An arginine on one of the target's helices offers a binder two things at once: a positive tip to pair with and a long stem to pack against. The target is an XRE family transcriptional regulator from Cyanophyceae, possibly just one domain of it, and the binder is a 118-residue nanobody. All structures and binding outcomes here are computer predictions, not measurements.

Target sequence: MNANDLKQDAPEITLESLIETSGKTQRELGIALGVTELTIRNWAKRRKIPRLDNAAALAAELGVSLKTLTRSLQIDVARVPDDTRYPSDD

Starting nanobody: QVQLVESGGGLVQPGGSLRLSCAASGFTFSDYPMNWYRQVPGQGLEWVTSILPEGNTQYADSVKGRFTVSRDNPKSTVSLQMNSLKPEDTGVYYCMAESIEYPTEKHWGQGTQVTVSS

Co-folded model of the target and the binder:
């Protein structure tokens, strides 16, 4: 398999898609985080990048890891060293 | 070292159901988005569904409401329940693991044949 054979690929992971699958609206997220709905929209449209404290709160409210959230904001973390982790049993 | 092995394909009549399974090894399964793709005869490869490590799912419009993807992280498996199957669902189904950090790093299984025919 390779990209040259693709007729249709997976949609990108976006903050909009994470919000949709959370069952919450942008307005509800704004209330939960103590920010405006416009602030949530600016993050979702990639007009602004949330500060780290807001990103952590956003990930928690959406029920996703920070890595998943960062990917949904289209931030490239490929050069960030991995955390230490134990081998998987399976 | 990374392996993905699909199973559960077969021949089924229109309107029938099949459950595909993909067994994963050689990586930390619970950290990876998992995907199903299919190759329809005479056409290219097309995305079917995705499931994030956290359980969020997305589906292609052509399968919404008929297919359900799930994962069992302790068993390192992803499954695809296919209901109300149609002849156009015929194809080779592949599971794929994609790294969140390196999206160009994709691991593919060998595929399992699904044939929906009278």
């Amino acid at each position: 398999m390779n990209a040259n054979d693709l007729k249709q690929d997976a949609p990108e992971i976006t903050l909009e898609s994470l919000i949709e699958t959370s069952g919450k609206t942008q307005r509800e997220l704004g209330i939960a985080l103590g920010v405006t709905e416009l602030t949530i929209r600016n993050w979702a449209k990639r007009r602004k990048i949330p500060r780290l404290d807001n990103a952590a709160a956003l990930a928690a409210e959406l029920g996703v890891s920070l890595k998943t959230l960062t990917r949904s904001l289209q931030i490239d973390v490929a050069r960030v060293p991995d955390d230490t982790r134990y081998p998987s049993d399976d | 070292q990374v392996q993905l092995v699909e199973s559960g394909g077969g021949l089924v009549q229109p309107g029938g159901s099949l459950r595909l399974s993909c067994a994963a090894s050689g990586f930390t399964f619970s950290d990876y988005p998992m995907n199903w793709y299919r190759q329809v005869p005479g056409q290219g490869l097309e995305w079917v569904t995705s499931i994030l490590p956290e359980g969020n799912t997305q589906y292609a419009d052509s399968v919404k409401g008929r297919f359900t993807v799930s994962r069992d992280n302790p068993k390192s498996t992803v499954s695809l329940q296919m209901n109300s199957l149609k002849p156009e669902d015929t194809g080779v189904y592949y599971c794929m693991a994609e790294s969140i950090e390196y999206p160009t790093e994709k691991h593919w299984g060998q595929g399992t044949q699904v044939t929906v025919s009278s």

Numbering runs sequentially along each chain, without an antibody scheme. That arginine is the target's R71, which lies with K67 beside the binder's CDR3. CDR2 meets the target's I13, T21, V64, S65 and T68, while the framework lies along its N-terminal loop. Every mutation is in the binder, and each variant is compared with the working design, the best one so far.

Q: Judge the E98M variant: does predicted binding to the target drop?

A: Yes, it drops. E98 in CDR3 only grazes the target's R71, and methionine finds no lasting contact. Elsewhere, the binder's D31 loses its salt bridge to R85, and E54 and I100 stop packing on T68 and K67, respectively. The acid may help position the loop near this positive patch, and it stays.

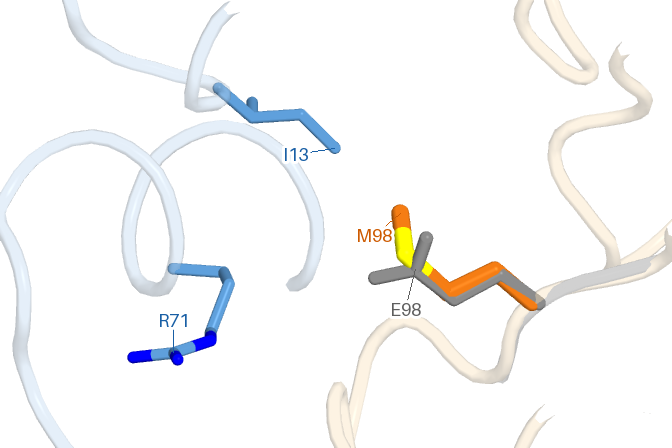
E98M near the target's I13 and R71, with the old side chain gray, the new one orange and target residues blue. Only one of the repeated predictions is pictured each time, with dashes for its possible hydrogen bonds; a bond that most other predictions lack is treated as absent in the text.

Q: Where does the D31E variant stand relative to the working design in predicted binding?

A: About level. D31 in CDR1 forms a salt bridge with the target's R85, whereas the longer glutamate settles on no partner. That bridge appears to contribute little, and the mutation is not carried forward.

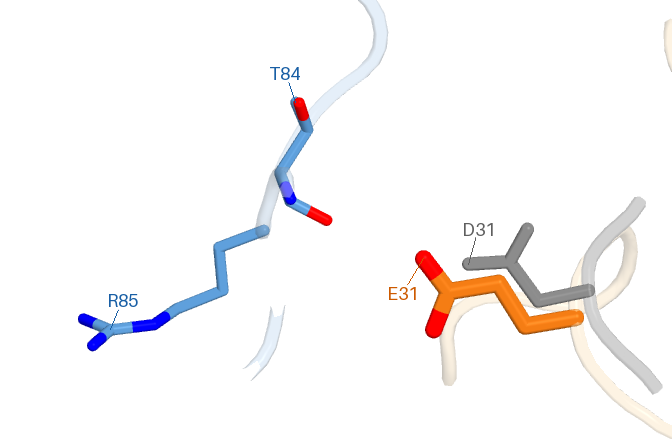
D31E with the target's T84 and R85.

Q: Good or bad for predicted binding: Q58R?

A: Good. Glutamine at this CDR2 position just brushes the target's P11 and S17. Arginine packs against both and hydrogen bonds to S17 and the backbone of E12. Its long stem and hydrogen-donating tip probably bridge a gap that glutamine leaves open. Q58R enters the working design.

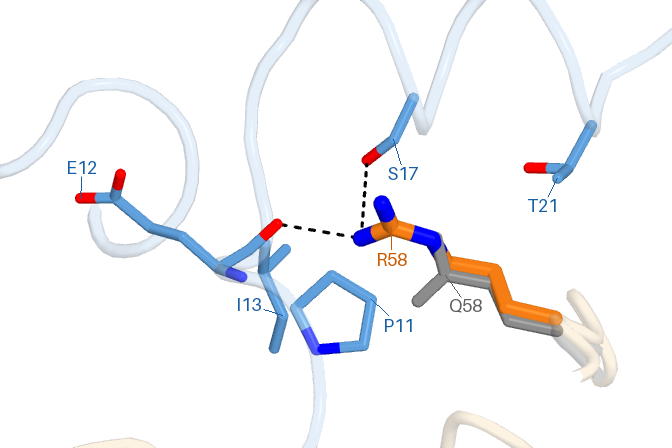
Q58R among the target's P11, E12, I13, S17 and T21.

Q: Could you tell me whether I100T is expected to improve or spoil binding?

A: It tends to spoil it. I100 in CDR3 packs against the target's K67 and R71, while threonine keeps only R71. The binder's E101 also loses its hold on K67, P103 comes away from R71, and D31 ends up near the target's like-charged D82. A smaller, more polar residue seems to support the loop less well, so isoleucine stays.

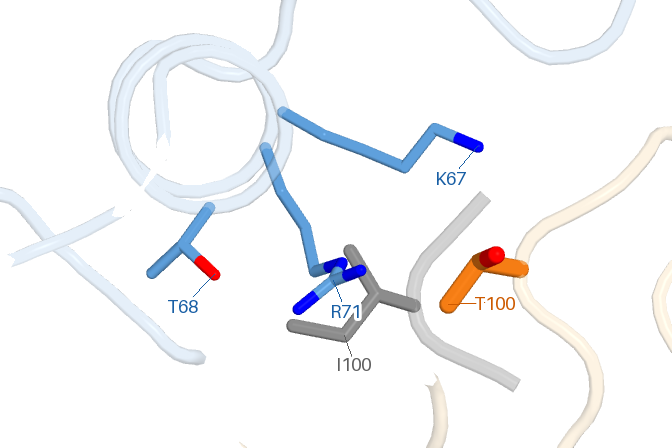
I100T beside the target's K67, T68 and R71.

Q: Does P103M cost us anything in predicted binding?

A: Yes, a great deal. P103 in CDR3 rests against the target's R71, and with methionine no reliable binding arrangement emerges. Proline restricts the backbone, so it may shape the loop as well as supply a contact. It is retained.

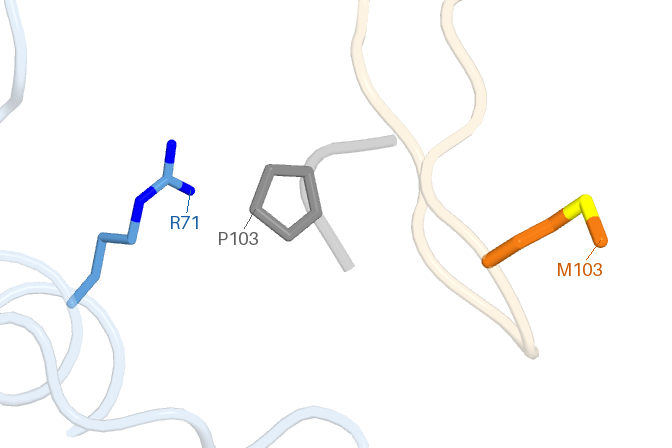
P103M laid onto the earlier design's pose, with the target's R71.

Q: Judge the R58T variant: does modelled binding drop?

A: Yes, it drops. The arginine's packing and hydrogen bonds at the target's P11, E12 and S17 give way to a faint touch on T21. Threonine can hydrogen bond too, but is probably too short to reach those partners. R58 stays.

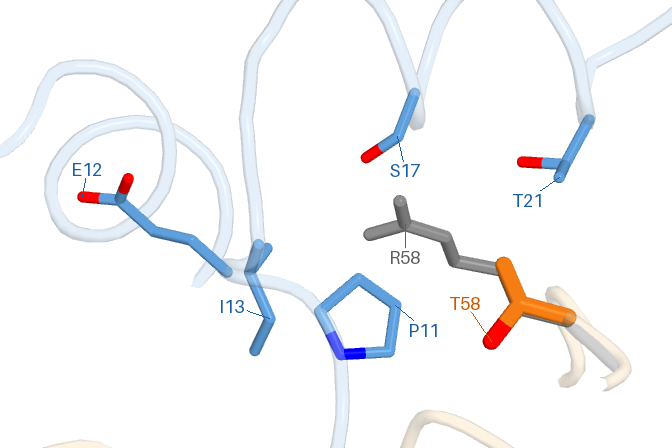
R58T with the target's P11, E12, I13, S17 and T21.

Q: Would you tell me where E101Y stands against the working design in computed binding?

A: Level with it. E101 in CDR3 packs on the target's K67 and forms a salt bridge with it, but also sits close to the negative D82. Tyrosine gives up both the bridge and the charge conflict, and packs on K67 and V77. Gains and losses may cancel, and the mutation is not adopted.

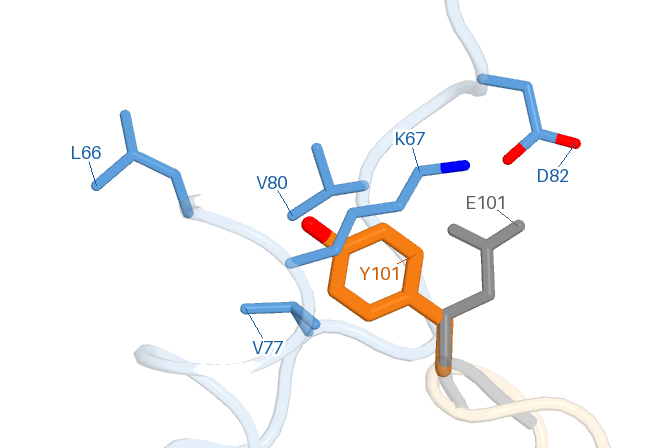
E101Y near the target's L66, K67, V77, V80 and D82.

Q: Good or bad for expected binding: I100E?

A: Very bad. Isoleucine's packing on the target's K67 and R71 is replaced by no dependable placement of the binder at all. An acid looks attractive between two positive residues, but this position seems to use their hydrocarbon stems, where a charge would be costly to shield from water. I100 remains.

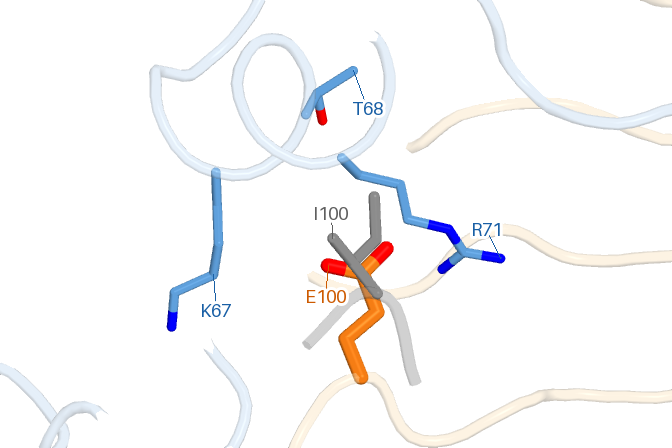
I100E superposed on the earlier design's pose, beside the target's K67, T68 and R71.

Q: Does S50K tend to improve or spoil predicted binding?

A: It spoils it badly. S50 in CDR2 makes only a glancing contact with the target's A10, and the lysine variant has no convincing bound structure. A light contact need not mean spare room: a long, charged side chain may crowd the target's loop. Serine is kept.

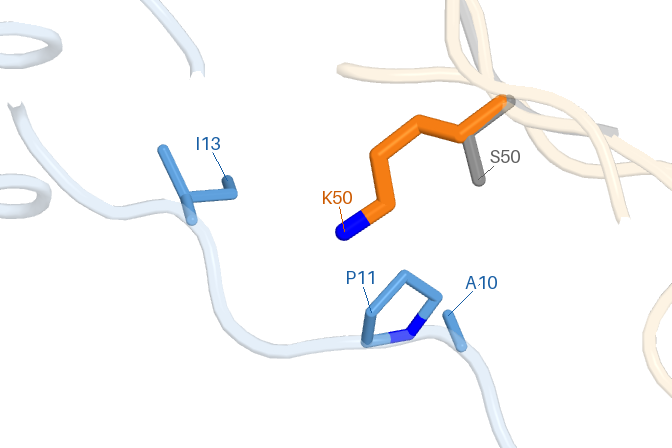
S50K laid onto the earlier design's pose, with the target's A10, P11 and I13.

Q: Does E54Q cost anything in modelled binding?

A: Yes, the loss is large. E54 in CDR2 packs on the target's V64 and T68, and hydrogen bonds to T68 and to both the side chain and backbone of S65. With glutamine, the binder's position becomes uncertain. The shape is nearly the same, but one accepting oxygen becomes a donor and the charge disappears, which probably upsets this network. E54 stays.

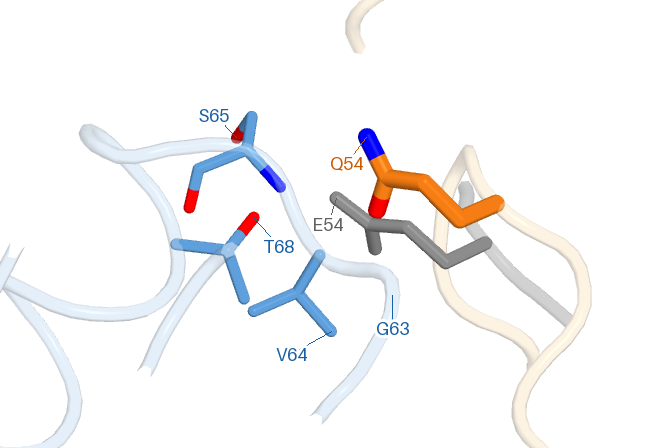
E54Q with the target's G63, V64, S65 and T68.

Q: Judge the I100Y variant: does computed binding drop?

A: Yes, steeply. Where isoleucine fits against the target's K67 and R71, tyrosine yields no trustworthy complex. Taken with threonine and glutamate, this suggests a space for a nonpolar side chain of moderate size, with a rigid ring too bulky. The working design is unchanged.

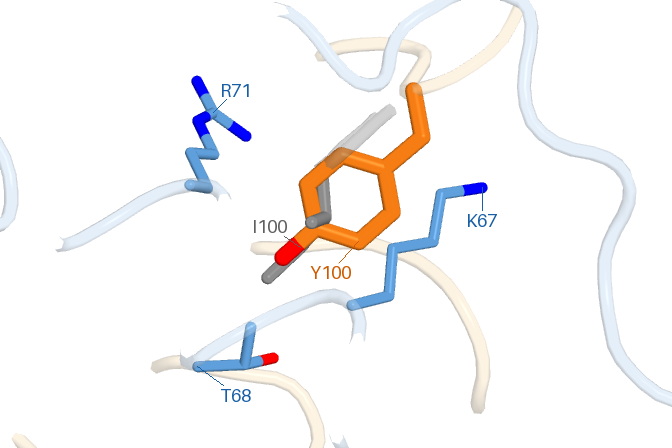
I100Y beside the target's K67, T68 and R71.

Q: Where does K106E stand relative to the working design in predicted binding?

A: Far behind. K106 in CDR3 is only in marginal contact with the target's D9 in the working design, though they form a salt bridge in the starting one. The glutamate variant cannot be placed with confidence, plausibly because it puts one acid beside another. Lysine is retained.

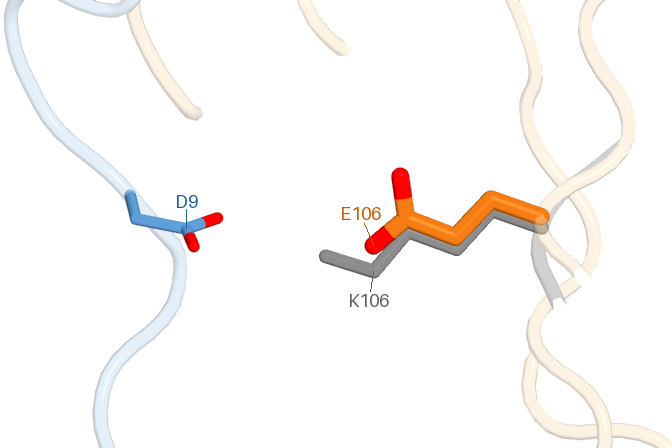
K106E superposed on the earlier design's pose, with the target's D9.

Q: Good or bad for modelled binding: E101V?

A: Good. Valine gives up the salt bridge to the target's K67 but still packs against it, adds V77 and removes the negative charge near D82. Tyrosine does the same without a gain, so the contacts alone do not explain the difference; the compact valine may simply fit better. E101V joins Q58R in the working design.

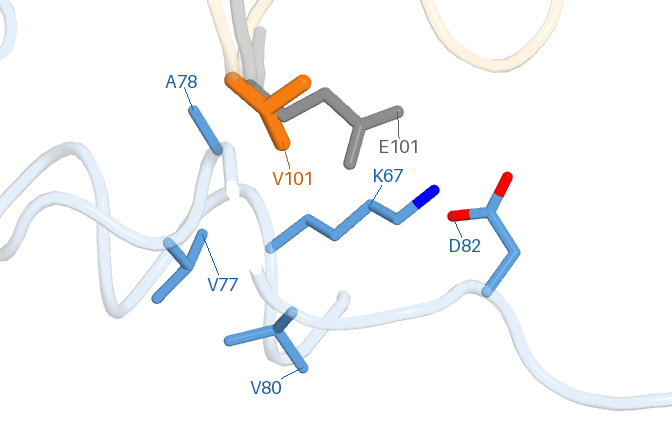
E101V among the target's K67, V77, A78, V80 and D82.

Q: Could you let me know whether N56S is predicted to improve or spoil binding?

A: It spoils it severely. N56 in CDR2 both packs on and hydrogen bonds to the target's T21, while serine leaves no credible binding arrangement. Although still polar, it is likely too short to fill that space. Asparagine stays.

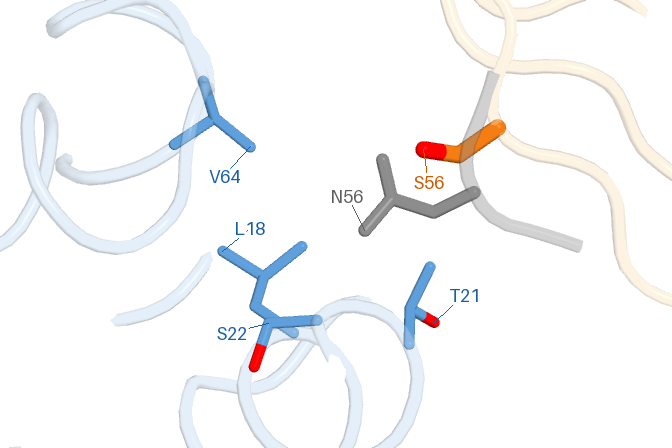
N56S near the target's L18, T21, S22 and V64.

Q: Does R58G cost us anything in expected binding?

A: Yes, heavily. With no side chain, the position loses its grip on the target's P11, E12 and S17. The binder's K106 also loses the salt bridge to D9 that it makes in the current working design. Glutamine, threonine and glycine all trail arginine, which points to the value of its reach and donating tip. R58 is kept.

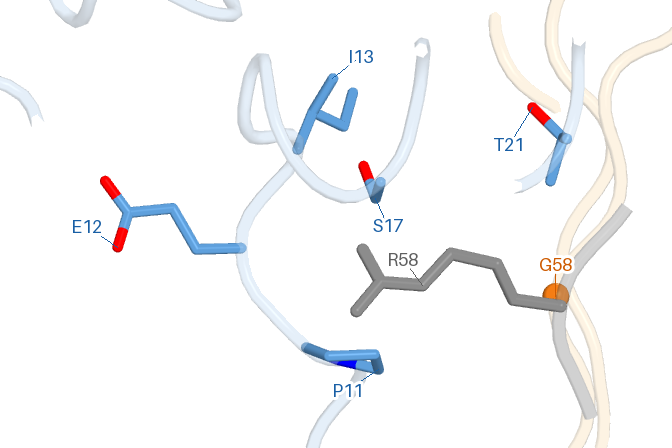
R58G with the target's P11, E12, I13, S17 and T21.

Q: Judge the I100L variant: does predicted binding drop?

A: No, it climbs. By now I100 packs on the target's K67, T68 and R71, and its backbone hydrogen bonds to R71. Leucine keeps the same contacts, so they do not explain the gain. It has the same size and nonpolar character but branches farther from the backbone, which may ease the fit. I100L is carried forward.

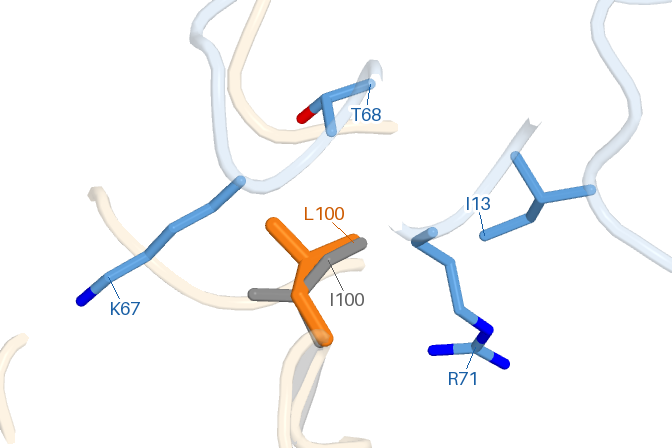
I100L with the target's I13, K67, T68 and R71.

Q: Would you please tell me where Y102S stands against the working design in modelled binding?

A: Roughly level. Y102 in CDR3 packs on the target's A78, which serine scarcely reaches. The binder's V101 also loses its contact with A78, while D31 gains a salt bridge to K67. Either the ring matters little or the new bridge compensates. Tyrosine remains.

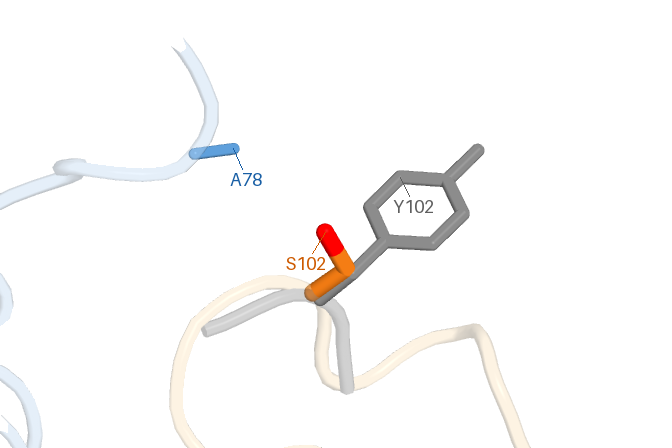
Y102S beside the target's A78.

Q: Good or bad for computed binding: E98Q?

A: Very bad. In the current working design, E98 forms a salt bridge with the target's R71, whereas glutamine holds no stable contact. The binder's S99 also loses its backbone hydrogen bond to R71, and L100 comes off T68. Both neutral replacements, methionine and glutamine, fall short, suggesting that the charge helps seat CDR3. E98 stays.

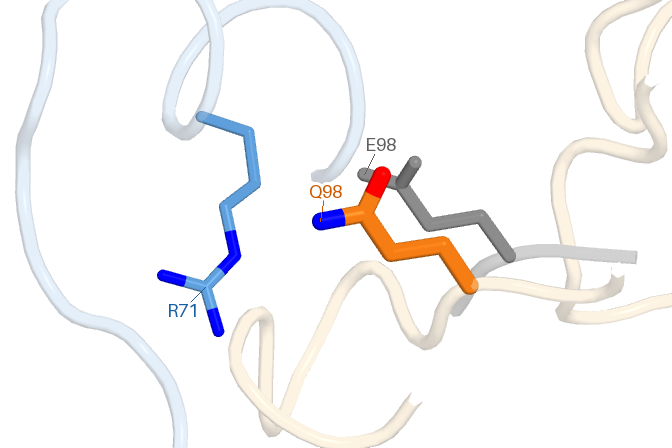
E98Q beside the target's R71.

Q: Does N56Q tend to improve or spoil predicted binding?

A: It seems to do neither. Glutamine keeps the packing on the target's T21 and trades the hydrogen bond there for one to the backbone of L62. Unlike serine, either amide appears long enough to pack and find a polar partner. The mutation is not adopted.

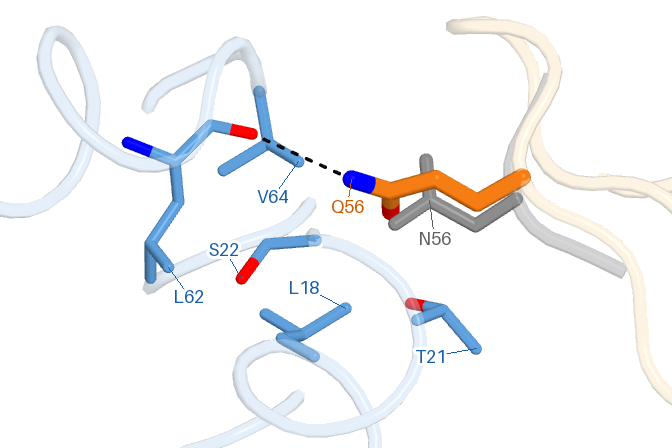
N56Q among the target's L18, T21, S22, L62 and V64.

The best design overall is Q58R/I100L/E101V. It is predicted to bind far better than the starting nanobody, with a confidently modelled interface.

Final sequence: QVQLVESGGGLVQPGGSLRLSCAASGFTFSDYPMNWYRQVPGQGLEWVTSILPEGNTRYADSVKGRFTVSRDNPKSTVSLQMNSLKPEDTGVYYCMAESLVYPTEKHWGQGTQVTVSS

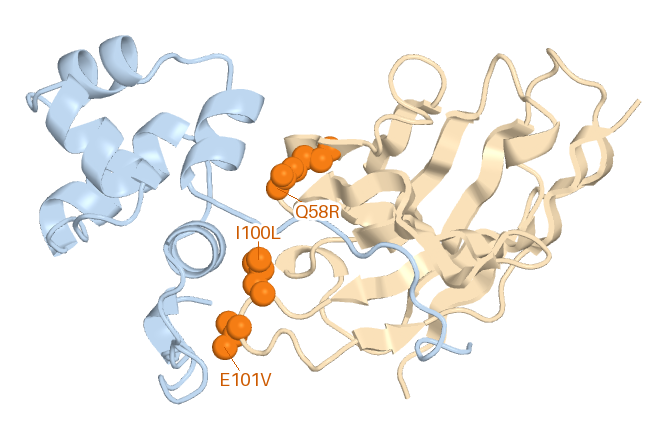
The whole final complex, with the target pale blue, the binder pale orange and the side chains that differ from the start as orange spheres.

Against this target, the predictions favor a CDR3 that uses both the charge and the hydrocarbon surface around K67 and R71. In the binder, that means glutamate at 98 to pair with the arginine, leucine at 100 and proline at 103 to pack against it, and a compact valine at 101 against the target's K67, V77 and A78. Lysine at 106 complements the target's D9.

In CDR2, they favor arginine at 58 to reach the target's P11, E12 and S17, glutamate at 54 for its S65 and T68, an amide at 56 against its T21, and the small serine at 50. The binder's framework residues Y37, Q43, L45, E46, W47, Y94 and W108 hold the target's N-terminal loop, partly through backbone pairing, though no variant tests them. Binder positions 31 and 102 tolerate the one substitution tried at each.

The changes predicted to weaken binding, and so to avoid, are neutralizing 54 or 98, reversing the charge at 106, shortening 56 or 58, placing lysine at 50 or methionine at 103, and giving 100 a polar, charged or aromatic side chain.